# Reading a Nanobody Interface One Edit at a Time

An exposed tryptophan is the landmark of this site. It sits on a helix of a DUF4375 domain-containing protein from Paenibacillus, among other aromatic and greasy side chains, with charged residues close by. The binder is a nanobody, which reaches its target mainly through three loops, CDR1, CDR2 and CDR3. Every structure and binding outcome described here comes from a computer model; none was measured in a laboratory.

Target sequence: MLTKIKEEELMYDNIAWICIMPFILKIQGKSMETKFDLYWKLNDGQRGLYMFYSYHNHTKSIFEFFWFAFYFMSEVRSWIGLKNGMSFFNEPEIINIYEELETLIESKYKSVDGTWLKASPSDIEKDKELFVSVNKLYIRYNTQVPHTIKEMNSYIRNHKEEFIEFE

Starting binder, the first reference: QVQLVETGGGLVQAGGSLRLSCATSGFTYFIVKAGWYRQAPGKERELVASITNGGSTEYADSVKGRFTISRDNAKNTISLEMNSLKPDDTAVYYCNIKAFFGPKPDNWGQGTQVTVSS

Here is the predicted structure of the unmutated complex.
């Protein structure tokens, strides 16, 4: 499955989002089985975009950055998909941020038997040490993301047949 | 490279019981839906039992009341309790899972042989 675009859109700064947006929007509010079925029809590059934007679109505040990381790790167990996707694009710096955030959240919320404690977005308001650690990662994340998007855009432009069809 | 590993098969007399287990290698996955399938010689692979993330189950008519599918979310394992086994239950049993970042849906393990005598 490929995304249909106009030739001029190829050079847009948001071409990575344009390539995956139709698939993400198509499954909003759908069952986990529907999301799974779509995911497995995507190729590796599309899966990388899918995972990146599924998380990135929920990072507009430090509270969302923290809470959705916890959610991806504990509830849907999809955090590895972010790392796999960025490995496909050869983006180790954002992988390091994902791994540090994972270690931080696991150390506080994952018991030795593998069960997860409950977290809420307000936890970082109540725990100063947690806030400081998460905020340091959030600043690094926001600094890194524009570079990662630029690299994904470059990959798409050099591998158009994997992502797009021109109208 | 994630693999499905089925265990628990064997030779059992009619009326006996077996418990099959399916585990993935590597890390813990979010299992959206899991199922046990079987294939007898000369027949197509058929669904035996399935379970969704929400706990909804489905059984083939031929096994209802005798087989129970269950899952352990913490260990990412899927089990099939088989009671009152019949010779017609003889087959290779396979598990298949729909899991984000797990095995591809069309990737099957080696299966485990169940043989019910007499």

The tryptophan is the target's Trp40. Its helix also carries Met32, Glu33, Lys35, Phe36 and Tyr39. Nearby lie Met51 and a stretch from Glu75 to Asn84 that includes Val76, Arg77, Ser78, Ile80 and Gly81. Each variant below is compared with the reference, the best design so far. The model finds no dependable placement for the starting binder on the target, so the first comparison begins without a trusted map of contacts.

## 1. P105M

If you make P105M in this binder, predicted binding to the target goes down. The edit replaces a rigid proline in CDR3 with a longer, flexible methionine. Neither the reference nor the variant has a dependable modelled placement, so contacts cannot explain the drop. The reference keeps Pro105.

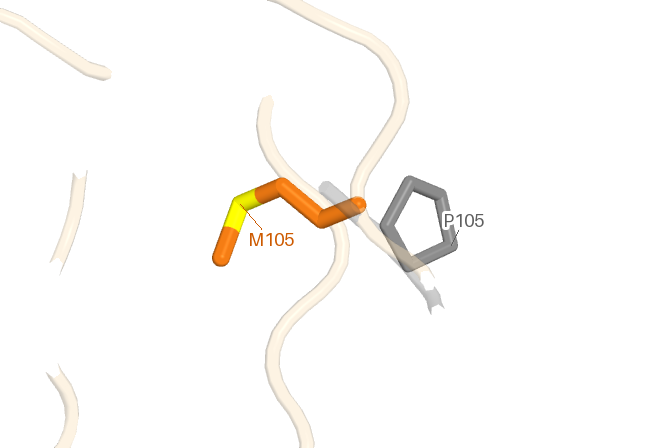
P105M in close-up, with the old side chain in gray and the new one in orange; no target residue, which would be blue, is close enough to be drawn. In every panel, a dashed line is a polar contact in that particular model; only those that persist from model to model count as bonds in the text.

## 2. P103D

Under P103D, predicted affinity for the target goes up. This CDR3 edit trades a proline for a small, negatively charged aspartate. The reference had no reliable contacts here, whereas the variant settles into a defined pose in which the binder's Asp103 just grazes the target's Trp40. So slight a touch does not account for the gain. P103D is carried forward, and the reference now has an interface that can be read.

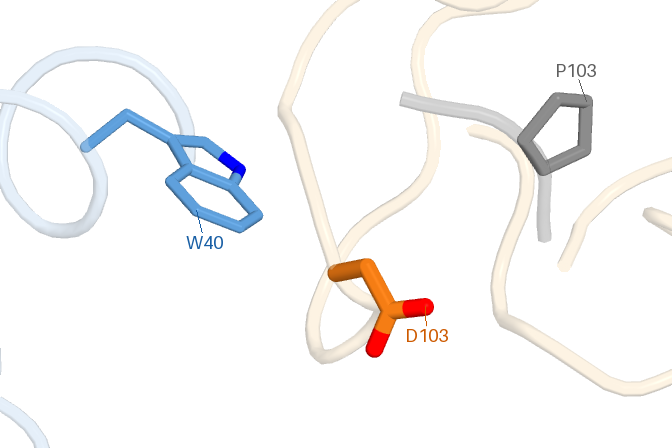
P103D beside the target's Trp40, with the old binder laid onto the new pose.

## 3. F27L

Modeling suggests that, upon F27L, the binder loses a great deal of affinity for the target. In the reference, Phe27 in CDR1 makes a hydrogen bond to the target's Arg77 through its backbone; with Leu27 no dependable pose remains. Leucine has a backbone too, so the lost bond alone is a poor explanation. Perhaps the loop relies on the aromatic bulk of phenylalanine, which leucine lacks. Phe27 stays.

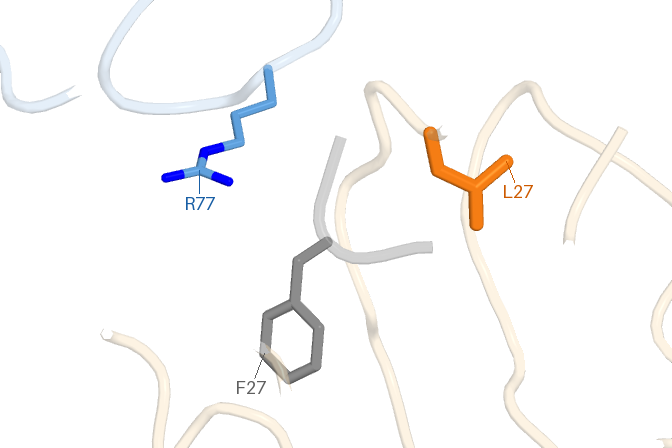
F27L near the target's Arg77, with the variant laid onto the earlier design's pose.

## 4. T28V + Y29D

T28V + Y29D probably impairs binding, and the predicted loss is large. Both edits fall in CDR1. In the reference, Thr28 lightly touches the target's Arg77, while Tyr29 packs against Ile80. Neither contact survives in a trustworthy form. A likely contributor is the charge of Asp29, a poor substitute for an aromatic ring against greasy Ile80, but the two edits were made together and their effects cannot be separated. The reference is unchanged.

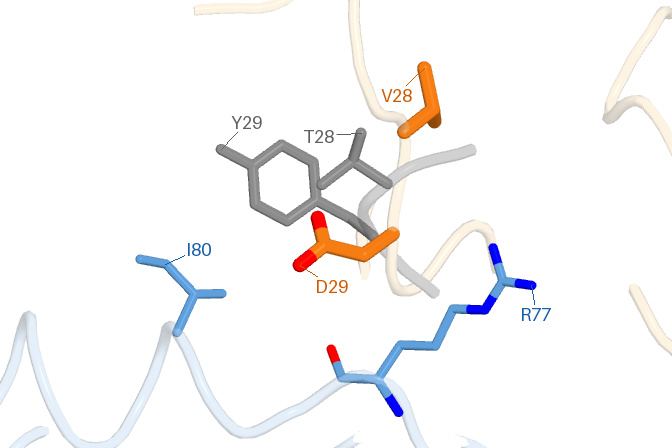
T28V and Y29D near the target's Arg77 and Ile80, with the variant laid onto the earlier design's pose.

## 5. F100Y

Were the binder to take on F100Y, the expected result would be a large loss of binding. Phe100, in CDR3, lies against the target's Met32, Lys35, Phe36 and Tyr39. Tyrosine keeps the ring and adds a polar hydroxyl, yet the variant has no dependable pose. The inference is that this mostly greasy surroundings tolerates the extra polar group badly. Phe100 remains in the reference.

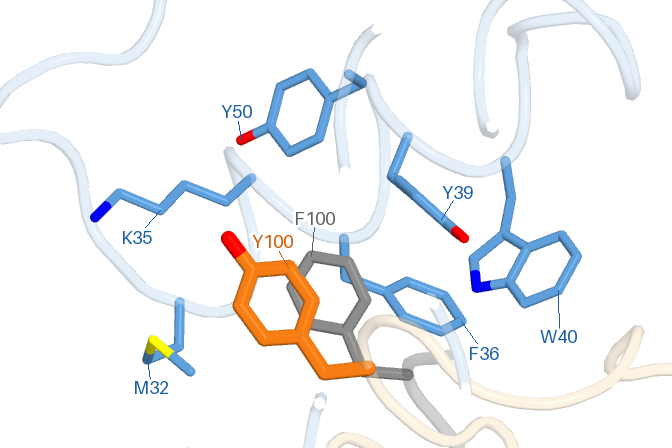
F100Y among the target's Met32, Lys35, Phe36, Tyr39, Trp40 and Tyr50.

## 6. F30S

Taken on its own, F30S appears to be binding-neutral in the model. The reference's Phe30, in CDR1, packs against the target's Met32 and Val76. Ser30 gives up that packing and instead forms a backbone-to-backbone hydrogen bond with Arg77. Elsewhere, the binder's Val32 comes to rest on Met32, while Phe27 loses its backbone bond to Arg77. These gains and losses may roughly offset one another. With no clear advantage, the edit is not adopted, and Phe30 stays.

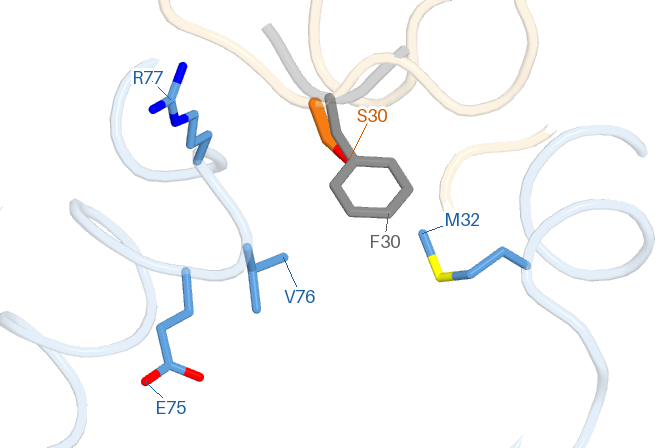
F30S near the target's Met32, Glu75, Val76 and Arg77.

## 7. P105S

If you make P105S in this binder, predicted binding to the target goes down. The reference now shows what Pro105 does: it packs against the target's Phe36 and Trp40. Serine is smaller and polar, so it probably offers those two aromatic rings too little greasy surface, and no dependable pose is left. Pro105 is kept.

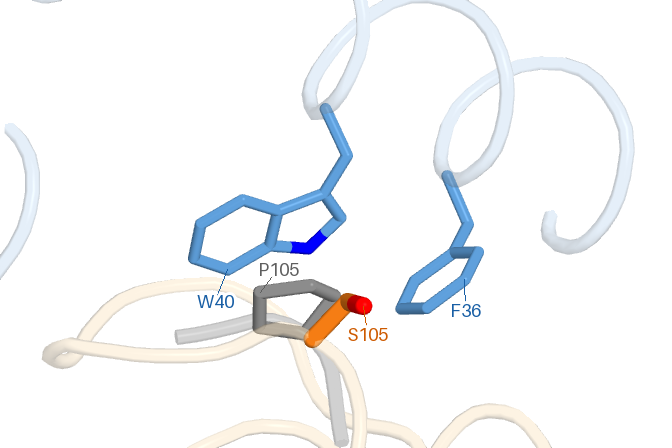
P105S beside the target's Phe36 and Trp40.

## 8. F100M

Under F100M, predicted affinity for the target goes up. Met100 still packs against the target's Lys35, Phe36 and Tyr39, as Phe100 did. It gives up Met32, but the binder's Val32 now covers that residue. Methionine is greasy and flexible, which may let it fill this space without the polar group that tyrosine brought to the same position. F100M joins P103D in the reference.

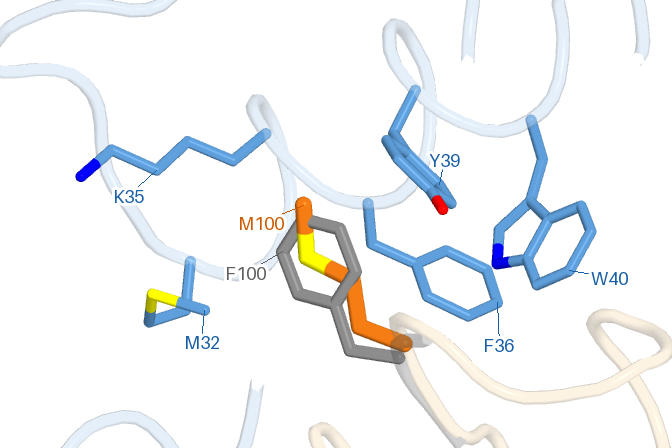
F100M among the target's Met32, Lys35, Phe36, Tyr39 and Trp40.

## 9. F101T + K104I

Modeling suggests that, upon F101T + K104I, the binder loses much of its affinity for the target. Both edits are in CDR3. Phe101 packs against the target's Tyr39, Met51, Val76 and Ser78, while Lys104 makes only a glancing contact with Trp40. Neither replacement has a reliable contact. Threonine's small, partly polar side chain cannot cover what a phenylalanine ring covers, which may matter here, though K104I could also contribute. Neither edit is retained.

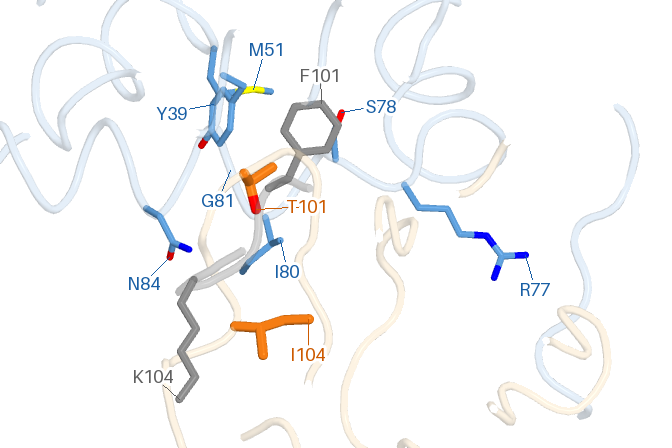
F101T and K104I, with the target's Tyr39, Met51, Arg77, Ser78, Ile80, Gly81 and Asn84.

## 10. A99L

A99L probably improves binding, according to the model. Residue 99, in CDR3, makes a backbone hydrogen bond to the target's Trp40 both before and after the edit. The changes lie elsewhere: Phe30 now packs against Arg77, Thr52 against Glu33 and Asn53 against Met32. In exchange, the binder's Lys33 loses its salt bridge with Glu33, and Phe101 leaves Val76. The contacts show a rearranged interface but not a clear cause for the gain. A99L is carried forward.

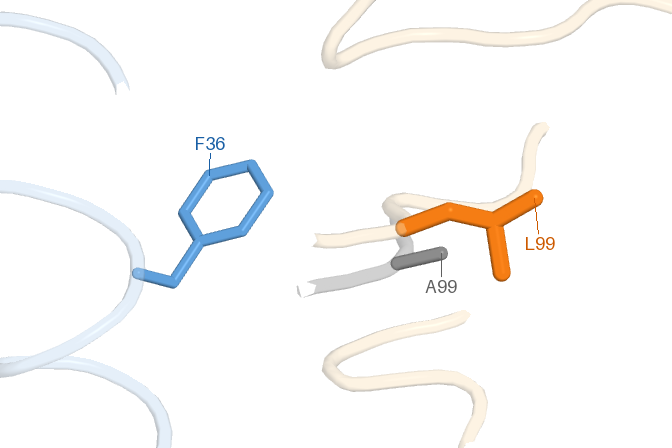
A99L near the target's Phe36.

## 11. L99N + P105L

Were the binder to take on L99N + P105L, the expected result would be a large loss of binding. In the reference, Leu99 bonds to the target's Trp40 through its backbone, and Pro105 packs against Phe36 and Trp40. The variant keeps neither in a dependable pose. Leucine at 105 is greasy, so greasiness alone may not replace proline's compact, rigid shape, but L99N could be responsible instead. Leu99 and Pro105 both stay.

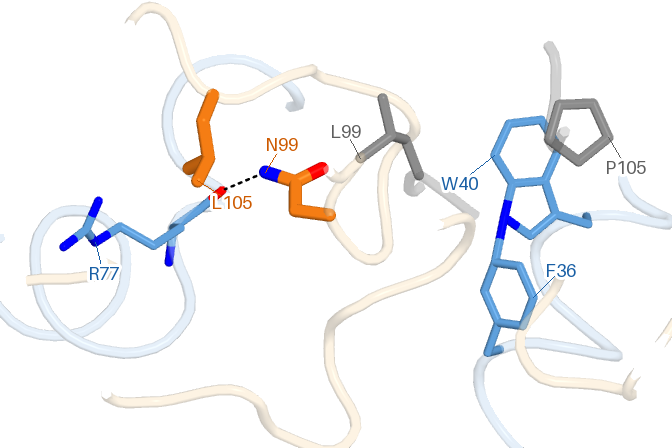
L99N and P105L near the target's Phe36, Trp40 and Arg77.

## 12. F101R + P105I

Taken as a pair, F101R + P105I appears to disfavor binding strongly in the model. Phe101 now packs against the target's Tyr39, Met51, Ser78, Ile80 and Gly81, and Pro105 still covers Phe36 and Trp40. All of this is lost from the modelled interface. A charged arginine is a plausible misfit beside Met51 and Ile80, but the pairing leaves the blame shared. The reference does not change.

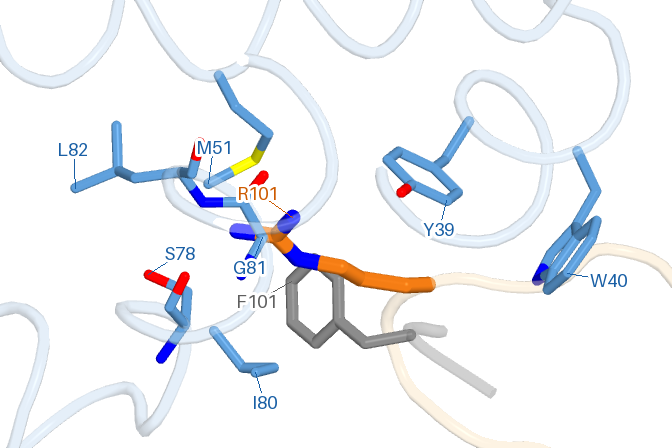
F101R, from the paired variant, near the target's Tyr39, Trp40, Met51, Ser78, Ile80, Gly81 and Leu82, with the variant laid onto the earlier design's pose.

## 13. F30W + G102A

If you make F30W + G102A in this binder, predicted binding to the target goes up. Trp30 keeps the packing of Phe30 against the target's Met32, Val76 and Arg77, and its side chain adds a hydrogen bond to the backbone of Glu75. Ala102, in CDR3, brushes Trp40 just as Gly102 did. Meanwhile, Met100 loses a backbone bond to Trp40. The new bond may help, but the pair does not reveal which edit matters. Both enter the reference.

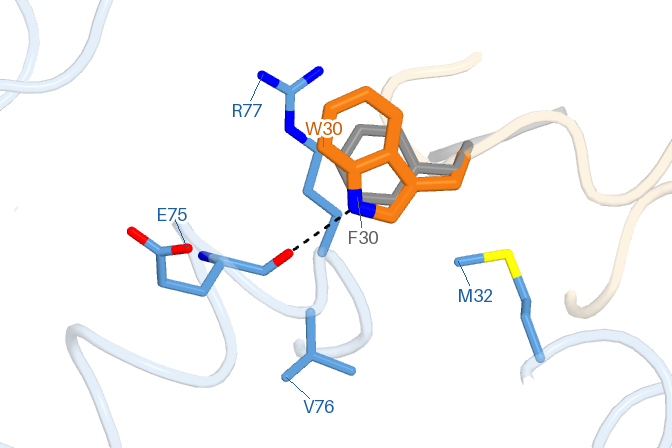
F30W near the target's Met32, Glu75, Val76 and Arg77.

## 14. N53Y

Under N53Y, predicted affinity for the target goes down sharply. Asn53, in CDR2, packs against the target's Met32. Tyrosine is much larger, and no dependable pose survives the swap. The simplest inference is that there is little room for the added bulk. Asn53 stays.

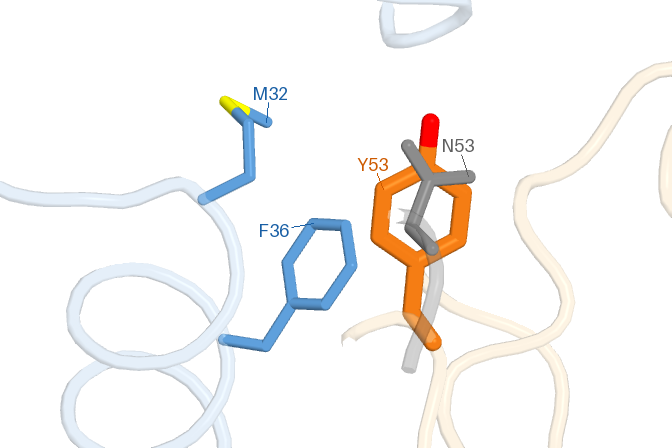
N53Y near the target's Met32 and Phe36.

## 15. W30N

Modeling suggests that, upon W30N, the binder retains its affinity for the target. Asn30 still packs against the target's Met32 and Arg77. It gives up Trp30's packing on Val76, but its side chain bonds to the backbones of both Glu75 and Val76. Asparagine's polarity may thus make up for the lost ring. The result is about level, so Trp30 remains in the reference.

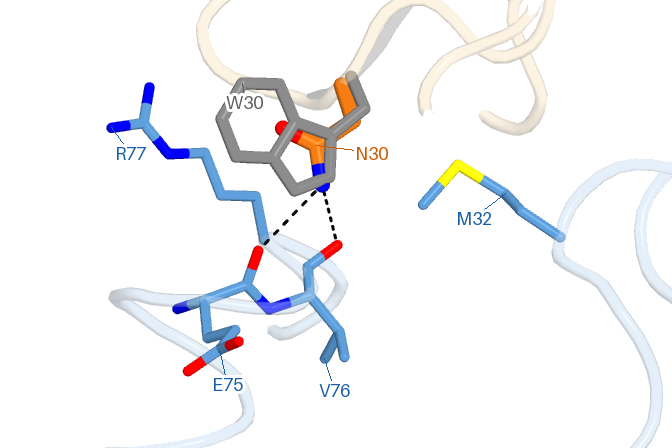
W30N near the target's Met32, Glu75, Val76 and Arg77.

## 16. A102S

A102S probably impairs binding, with a large predicted loss. Ala102 makes only a faint contact with the target's Trp40, and Ser102 has no dependable one. Serine is just slightly larger, but polar. That polarity may be unwelcome here, although so faint a contact does not explain so large a drop. Ala102 stays.

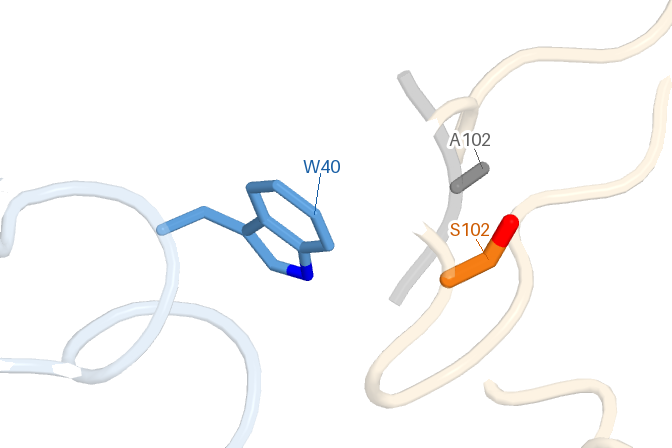
A102S beside the target's Trp40.

## The final design

The best design carries F30W, A99L, F100M, G102A and P103D, and its predicted binding is far better than the starting binder's. The model now places it with confidence.

Final binder: QVQLVETGGGLVQAGGSLRLSCATSGFTYWIVKAGWYRQAPGKERELVASITNGGSTEYADSVKGRFTISRDNAKNTISLEMNSLKPDDTAVYYCNIKLMFADKPDNWGQGTQVTVSS

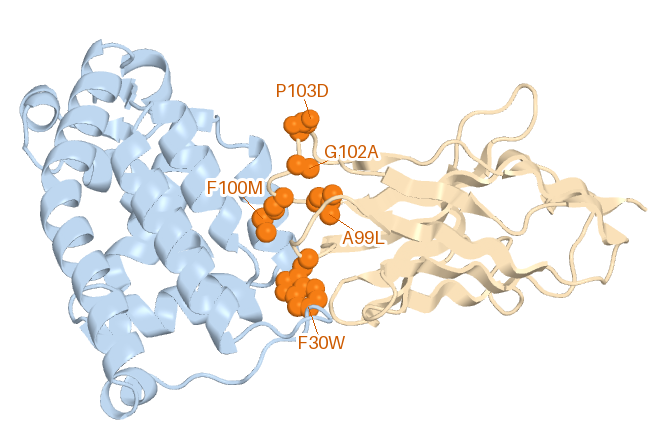
The whole final complex, with the target in pale blue, the binder in pale orange and the side chains that differ from the start as orange spheres.

## What this target wants from a binder

The predictions favor a CDR3 that lays greasy side chains along the helix around Trp40. Position 100 needs a nonpolar one: methionine does better than phenylalanine, and tyrosine fares badly. Position 101 appears to need phenylalanine's broad ring against Tyr39, Met51 and Ile80, though its replacements were only tried alongside other edits. Proline suits position 105, against Phe36 and Trp40; methionine and serine each weaken predicted binding there, and leucine and isoleucine appear only in losing pairs.

Leucine is favored over alanine at 99, for reasons the contacts leave open. At 102, keep the side chain small and nonpolar: serine is costly, while alanine's own benefit over glycine is unproven. Aspartate is favored over proline at 103.

In CDR1, keep Phe27, and be wary of changing Thr28 and Tyr29, which were tested only together. Position 30 is forgiving: it accepts aromatic or small polar residues when packing or hydrogen bonds to the Glu75 to Arg77 stretch can compensate. In CDR2, keep Asn53 and avoid tyrosine's bulk against Met32.